# A nanobody at the zinc-finger domain of an elongation factor G-binding protein

The target was the C-terminal treble-clef zinc-finger domain-containing protein of the bacterial elongation factor G-binding type, and the binder was a 125-residue nanobody.

Target sequence: MFRIESEKELLRAFRSRDRKHVELPKGTQLPLFVRNYLSWVDPYGVRVFLVFVAPGGKQATGIAFRRDQQGDPALAPKMCDWCRTSTDAEIGLLTTDVDSKRRVGVNLCLDLRCGERLEAQADRSGRSLQDDTAQLIERMARFASEALGYAPGSDA

Starting nanobody: QVQLVESGGGSVQAGGSLRLSCAASGYTSSIKRMGWFRQAPGKEREGVAALDTGDGTTYYADSVKGRFTVSLDNAKNTVYLQMNSLKPEDTALYYCAALEGVDLKLGQRVVRIYWGQGTQVTVSA

A model of the two together, with the target as the first chain:
């Protein structure tokens, strides 16, 4: 659980290269109290934003994704690589730039509402919601560090 | 590391043809797809054509199907884009791209996309 006090604090979670694209939904009130992670889609349905705190970390990490159509939609994966659910989700490639010459992507729920789907799955199957949520956040953190080069205390 | 250098851009009148080339170095077996993106002024970069390196399957944006052909010369590590029946709306900076598959821990299948510097294509009405 963590807190976002201001829009300036929110923007600071993102890399400087991403900040020009970040905008909270109209009418969002601050401070925000975030249980696991925060996600939202821009008004045009093109960009998807994610804010979380890595396990053992103190500062929020923000990732600005784009919905990217890099393959045949008929061959799109049916399962999100992070939450591993396939129920009632549109799955597709979310990408973000590493730098001016490199982009990385992963097939995810296009809305990043993975937490809601894990809750529904836990209700049906008796799976541990706590364990599944911890795995989700760990995958986010490993993507940030291994694919984007985030480190504790970097690019704040 | 993968390095990509494009060439063959230029100016041409509508209905004309151009052939773009992309020389690749640092090429590895982890490269799964190669192809071309383009970016027109004020627009986001979009995929144009791609080729799977394993089985040679090709993919095209709807706007270029039947007009553009992507191919790969493995002996020269060079990917080509043959552009026929060019239209003014094809005017853009064209980037060669390589897509690498990377498996991260916890079963994450990440894709990395590399670009070259780009080559300009300008199509006059």
């Amino acid at each position: 659980m963590f807190r976002i006090e201001s829009e300036k604090e929110l923007l600071r979670a993102f890399r400087s290269r991403d900040r020009k694209h970040v905008e909270l939904p109209k009418g969002t009130q601050l401070p925000l109290f975030v249980r696991n992670y925060l996600s939202w889609v821009d008004p045009y349905g093109v960009r998807v934003f994610l804010v979380f705190v890595a396990p053992g970390g103190k500062q929020a990490t923000g990732i600005a994704f784009r919905r990217d159509q890099q393959g045949d939609p008929a061959l799109a994966p049916k399962m999100c690589d992070w939450c591993r659910t396939s129920t009632d989700a549109e799955i597709g490639l979310l990408t973000t730039d590493v730098d001016s010459k490199r982009r990385v992507g992963v097939n995810l729920c296009l809305d990043l509402r993975c937490g809601e789907r894990l809750e529904a799955q836990a209700d049906r199957s008796g799976r541990s919601l706590q364990d599944d949520t911890a795995q989700l956040i760990e995958r986010m953190a490993r993507f940030a560090s291994e694919a984007l080069g985030y480190a504790p205390g970097s690019d704040a | 590391q993968v390095q990509l250098v494009e060439s063959g851009g230029g100016s041409v009148q509508a209905g004309g043809s151009l052939r773009l080339s992309c020389a690749a170095s640092g090429y590895t077996s982890s490269i799964k797809r190669m192809g071309w993106f383009r970016q027109a002024p004020g627009k986001e970069r979009e995929g144009v054509a791609a080729l799977d390196t394993g089985d040679g399957t090709t993919y095209y944006a709807d706007s270029v199907k039947g007009r553009f052909t992507v191919s790969l010369d493995n002996a020269k590590n060079t990917v080509y884009l043959q552009m026929n029946s060019l239209k003014p709306e094809d005017t853009a900076l064209y980037y060669c791209a390589a897509l690498e598959g990377v498996d991260l821990k916890l079963g994450q299948r990440v894709v990395r996309i590399y670009w070259g510097q780009g080559t300009q294509v300008t199509v006059s009405a």

The site combined a target strand around R102 to V106, a helix carrying E138, R139, R142, F143 and E146, and loops around Q70 and W82. In the starting model, the nanobody's V111, I113 and W115 paired backbone to backbone with target G105, R103 and K101, while the preceding stretch of CDR3 lay against the helix and the W82 loop. Numbering is sequential along each chain and follows no antibody scheme.

All structures and outcomes here were computed, and none was tested experimentally. Each variant was built on the best design so far, the working design, and compared with it.

## CDR3 against the helix

L104N + L106R scored far below the starting design. The binder's L104 had rested on target E146, and L106 on target E138 and R139, but the variant could not be placed reliably, leaving no new contacts to inspect. An arginine may have been unwelcome beside target R139 and R142, although the loss of hydrophobic surface at binder position 104 could equally have been responsible.

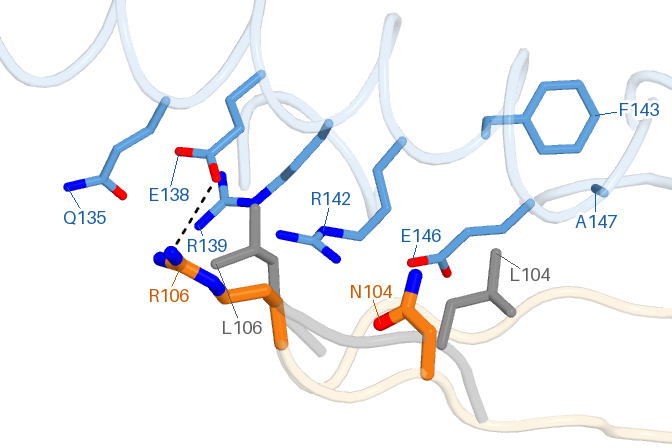
L104N + L106R beside target E138, R139, R142 and E146, with old side chains in gray, new ones in orange and target residues in blue. Here and below, any dashes link polar atoms that lie close in one sampled model; a bond that most other predictions lack is treated as absent in the text.

## The strand and the Q70 loop

A50S + R112E came out ahead in the prediction and became the working design. Binder position 50 made no lasting contact as either alanine or serine. At 112, the arginine had leaned on target V104, whereas the glutamate formed a salt bridge with target R102. The binder's Y59 also came against target Q70. Reversing the charge beside a basic strand seemed the likelier source of the gain, though the two substitutions were not separated.

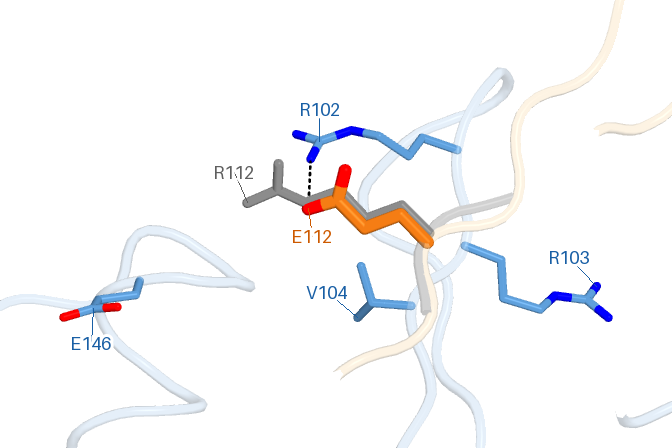
R112E with target R102, R103, V104 and E146.

L99Y was predicted to bind more tightly and was carried forward. The leucine, near the start of CDR3, had no steady partner on the target. Tyrosine reached the loop, hydrogen bonding to target D68 and packing against Q70. Its longer reach and terminal hydroxyl probably suited this polar surface.

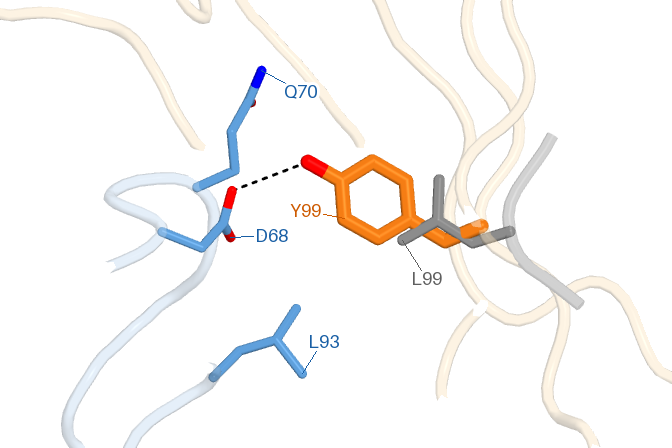
L99Y among target D68, Q70 and L93.

## Between the helix and the W82 loop

K105T + Y114Q scored above the working design and replaced it. The binder's K105 had held its positive charge close to target R142. Threonine removed that likely repulsion, kept the packing and backbone hydrogen bond with target E146, and added a side-chain hydrogen bond to it. Q114 lay on target R102 as the tyrosine had. Elsewhere, binder R45 gained a hydrogen bond to the backbone of target S100, and E112 settled against target V104. The contacts pointed to the threonine, without excluding a contribution from Q114.

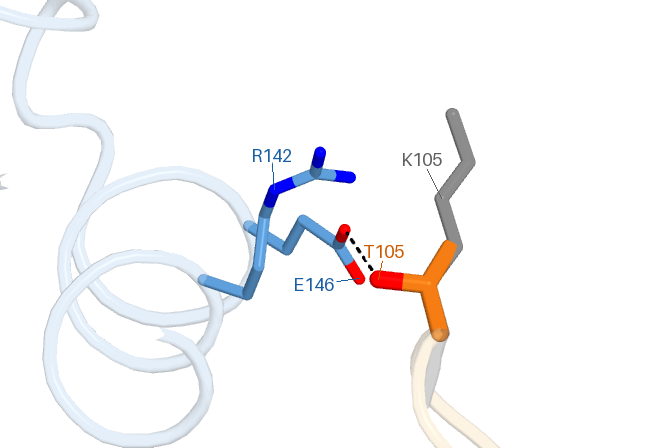
K105T next to target R142 and E146.

T105D + G107L was predicted to destabilize the complex and was set aside. The aspartate formed a salt bridge with target R142, but it lost threonine's hydrogen bonds to target E146 and put a like charge beside that residue. L107 kept the backbone bond to target R84 and touched R142, while binder R45 let go of target S100. With opposite charges adjacent on the helix, either charge at binder position 105 may meet some repulsion, though replacing the flexible glycine could also have cost something.

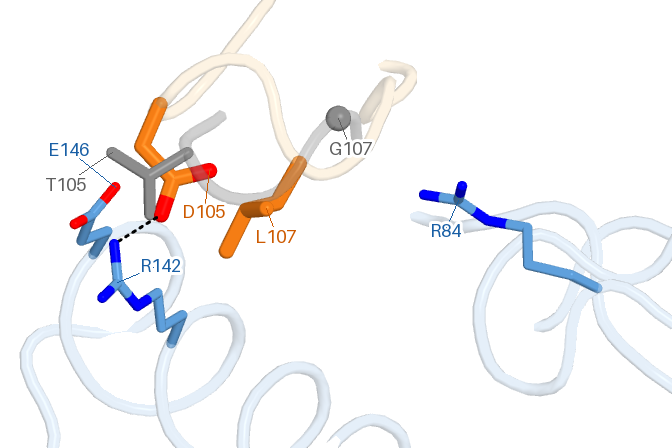
T105D + G107L with target R84, R142 and E146.

Q108L + V111A fell far behind in the prediction. The binder's Q108 had linked loop and helix by hydrogen bonding to target W82 and the backbone of R139. Leucine lay against target R139 and R142 but could make neither bond. A111 preserved the backbone pairing with target G105. The losses spread to the binder's L104, L106 and R45, which gave up contacts with target F143, R139 and S100, respectively. The missing amide was a plausible cause, but this pair alone could not apportion the damage.

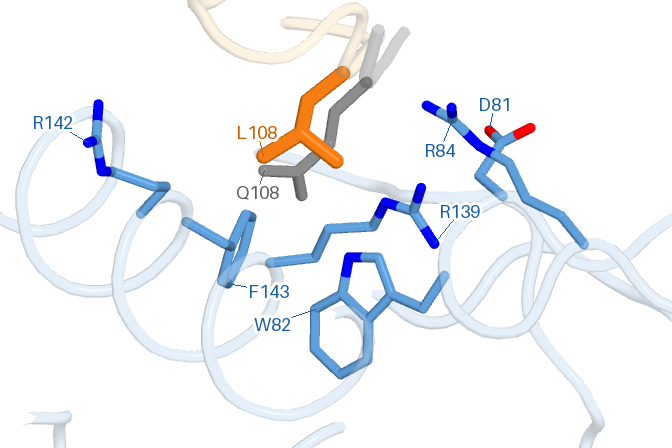
Q108L among target W82, R84, R139 and R142.

## The Q70 loop and the CDR3 turn

With R33H + Y59F, the nanobody was predicted to bind more weakly. R33, in CDR1, had only grazed target Q70 and G71, and histidine made no steady contact. In CDR2, removing the hydroxyl from Y59 went with a move from target Q69 and G71 to D72. Binder W115 lost its packing on target R102 but gained a bond to the S100 backbone, and Q108 gained packing on target W82. These mixed changes singled out neither substitution.

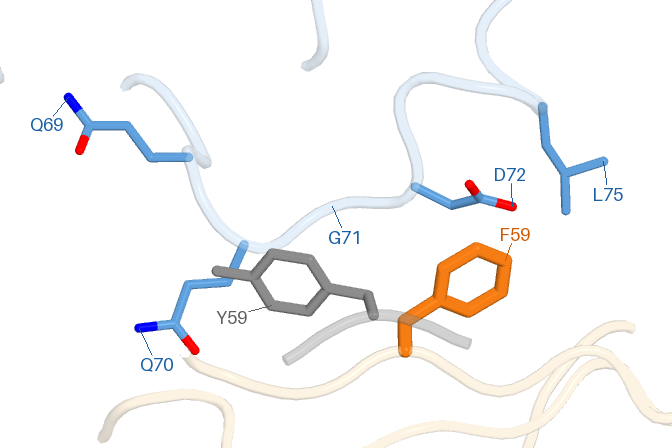
Y59F beside target Q69, Q70, G71 and D72.

L106G + R109K scored about level with the working design, which was retained. The binder's L106 had covered target E138, R139 and R142 and made backbone bonds to R84 and R139; glycine kept none of this. K109 lost the backbone bond to target D81, and G107 lost its bond to target R84, while V110 gained packing on target V106. That so much could go at no clear cost suggested that these contacts mattered less than they appeared to, or were compensated.

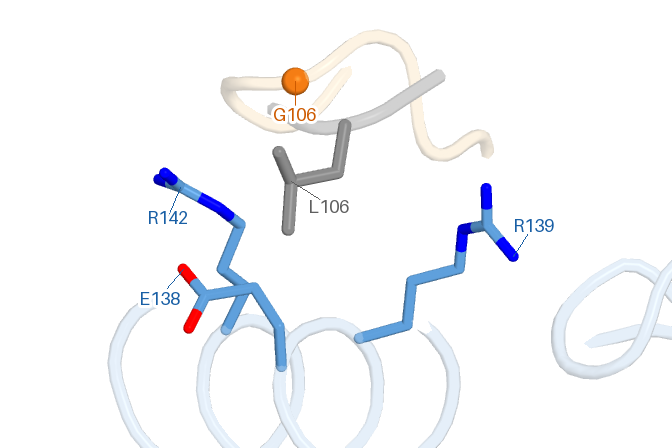
L106G opposite target E138, R139 and R142.

Y59K left predicted binding essentially unchanged and was not adopted. The ring had packed against target Q69 and G71, whereas lysine merely brushed the loop. The binder's G47 picked up a backbone bond to target Q70, and V110 again met target V106. An aromatic ring thus seemed dispensable at binder position 59.

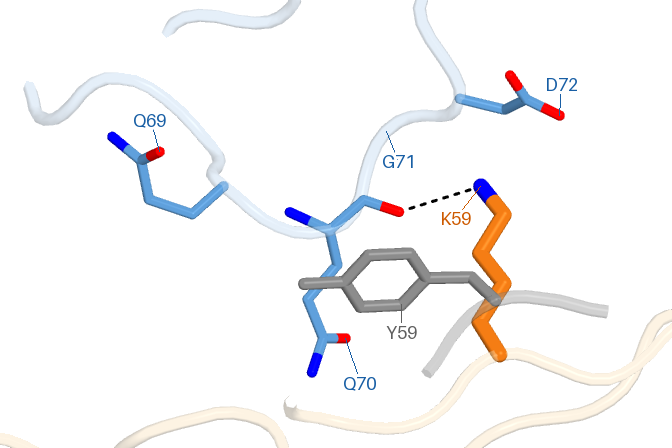
Y59K along the target loop from Q69 to D72.

L106V + E112Y came out neither ahead nor behind in the prediction, so the working design stood. Valine stayed on target R139 and R142 and kept the backbone bond to R139, but lost E138 and R84. Tyrosine exchanged the salt bridge to target R102 for packing on target V98, alongside V104. Binder R45 lost its bond to target S100, and I113 its packing on target R103. The new nonpolar contact may have made up for the lost charge pair.

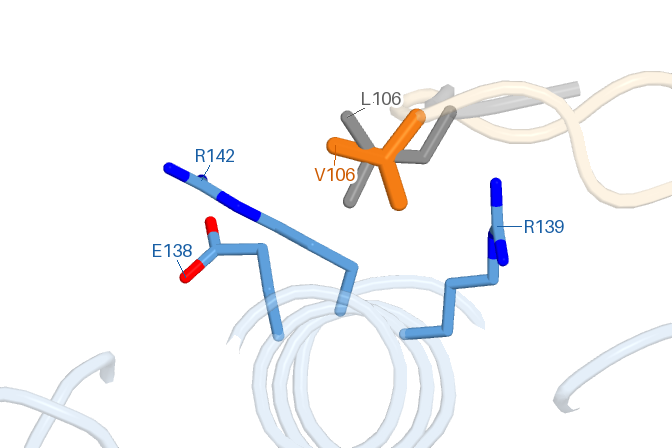
L106V against target E138, R139 and R142.

## The strand edge and the helix face

V111A, on its own, scored below the working design. Its backbone still paired with target G105, and the only contact lost was between binder R45 and target S100. That bond had also vanished in the preceding, neutral variant, so it was a poor explanation. Valine's branched side chain favors an extended backbone and may have steadied the pairing. The drop was smaller than with Q108L + V111A, implying that Q108L had done additional harm there.

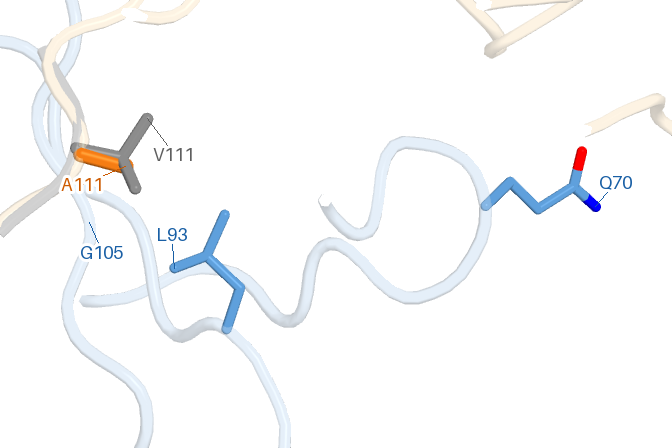
V111A near target Q70, L93 and G105.

L106N + Q114K made little difference to the predicted stability of the complex and was not kept. Asparagine retained only the packing on target R142, and lysine lay on target R102 as glutamine had. The binder lost contacts with target R84, S100 and F143, but its F37 and S50 engaged target Q70, and Y99 recovered a bond to target D68 that had lapsed in the working design. Gains at that loop may have balanced the losses.

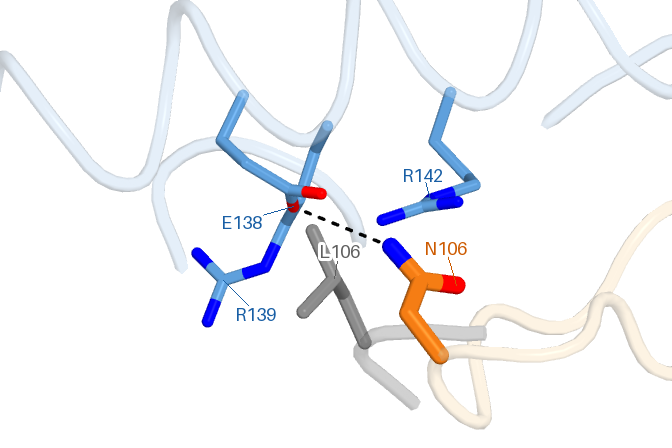
L106N facing target E138, R139 and R142.

L104W + T105N was predicted to weaken binding. Tryptophan stayed on target E146 and reached target V104 and A147, but left F143. Asparagine lost threonine's hold on target E146 and only skimmed R142. Next door, binder L106 lost its backbone bonds to target R84 and R139 and its packing on E138. Either the bulky indole or the missing threonine bonds could have unseated this stretch of CDR3.

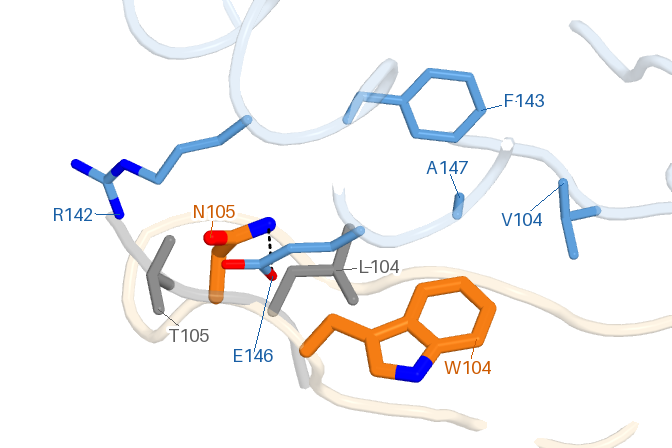
L104W + T105N with target V104, R142, F143, E146 and A147.

## The loops and helix around the strand

Q108R + I113F scored far below the working design. No dependable model of the complex emerged, so any explanation rested on the old contacts. Arginine would have brought extra length and positive charge to where the binder's Q108 bonded to target W82 and R139. Phenylalanine replaced a strand-favoring isoleucine that had both paired with and packed against target R103. Either could have been disruptive.

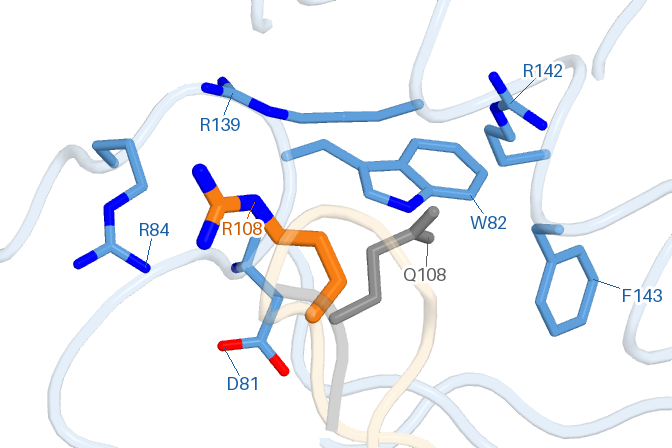
Q108R among target D81, W82, R84, R139 and R142.

For R33W + L106F, predicted binding was much weaker. Tryptophan reached a new patch, target P73, A74 and L75, and binder Y59 also met P73. Phenylalanine remained on target E138 and R139 but lost R142 and the backbone bonds to R84 and R139, while binder E112 came off target V104. Glycine at 106 had shed those same bonds in a neutral variant, so their loss was an insufficient explanation. Accommodating one or both large rings may have strained the fit.

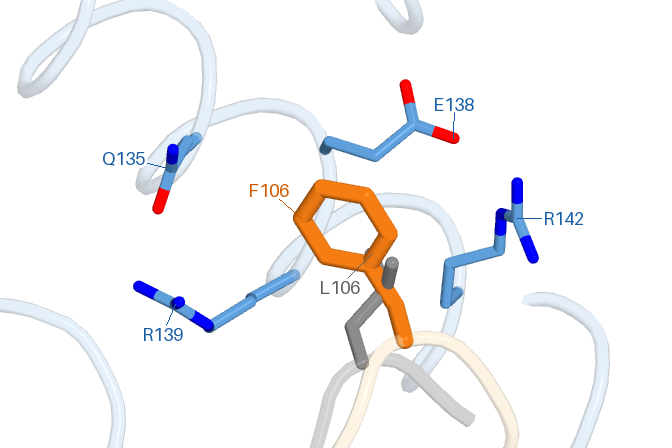
L106F beside target Q135, E138, R139 and R142.

R33K + S50M came out behind in the prediction. Before and after, binder position 33 was only in glancing contact with target Q70 and G71, and position 50 with Q70. Apart from the easily lost bond from binder R45 to target S100, nothing changed, and the contacts did not explain the result.

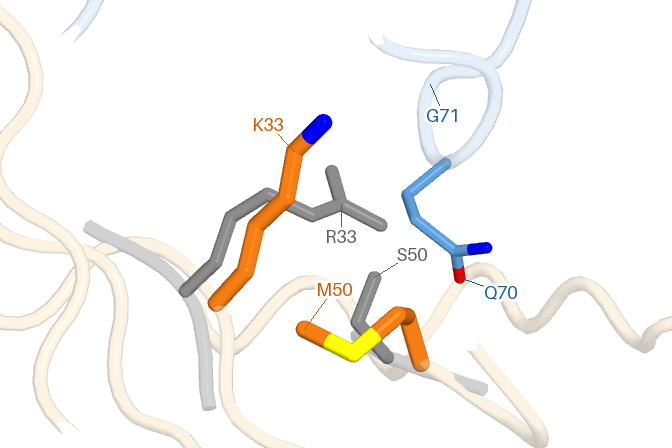
R33K + S50M near target Q70 and G71.

T105I + R109Y was predicted to destabilize the complex severely. Isoleucine is branched like threonine but lacks its hydroxyl, and it scarcely reached target E146. Tyrosine lost the backbone bond to target D81. The whole nanobody shifted, bringing its Y99 onto target L93 and breaking contacts with target R84, S100 and F143. This was consistent with a need for the hydroxyl at binder position 105, although the ring at 109 might also have driven the shift.

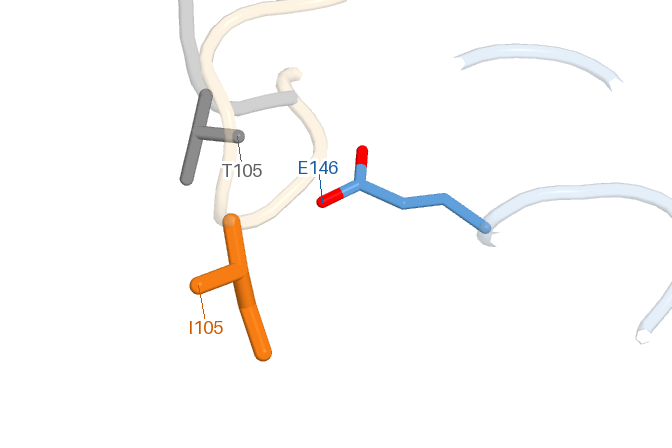
T105I beside target E146, with the old binder laid onto the new pose.

## The whole interface

The best design carried A50S + L99Y + K105T + R112E + Y114Q. It scored far above the starting nanobody, and its interface was predicted with moderate confidence.

Final nanobody: QVQLVESGGGSVQAGGSLRLSCAASGYTSSIKRMGWFRQAPGKEREGVASLDTGDGTTYYADSVKGRFTVSLDNAKNTVYLQMNSLKPEDTALYYCAAYEGVDLTLGQRVVEIQWGQGTQVTVSA

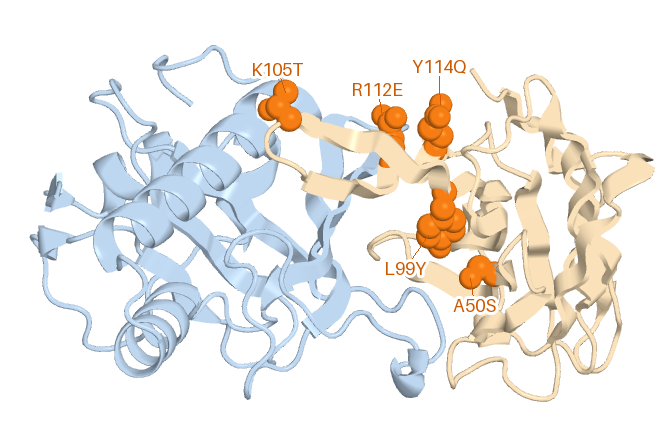
The final complex, with the target in pale blue, the binder in pale orange and side chains that differ from the start as orange spheres.

The predictions favored a binder that paired its backbone with target K101, R103 and G105 through W115, I113 and V111, with valine preferred to alanine at 111. Beside this pairing, glutamate at binder position 112 complemented target R102, though tyrosine appeared tolerable. Tyrosine was preferred to leucine at binder position 99, even though its loop contacts did not persist in the final model. Framework E44, never varied, formed salt bridges with target R47 and R66.

At the helix, the favored binder placed L104 and V110 on target F143 and used neutral hydrogen-bonding side chains nearby: threonine at 105 for target E146, and glutamine at 108 for target W82 and the R139 backbone. Binder positions 59 and 114 were more permissive, as was 106 when its replacement was no larger than leucine.

The predictions argued against removing the amide at binder position 108 or shrinking 111. Less certainly, because the substitutions came in pairs, they disfavored a charge or a missing hydroxyl at 105, arginine at 106, replacement of R33, and large aromatic rings at 104, 106, 109 or 113.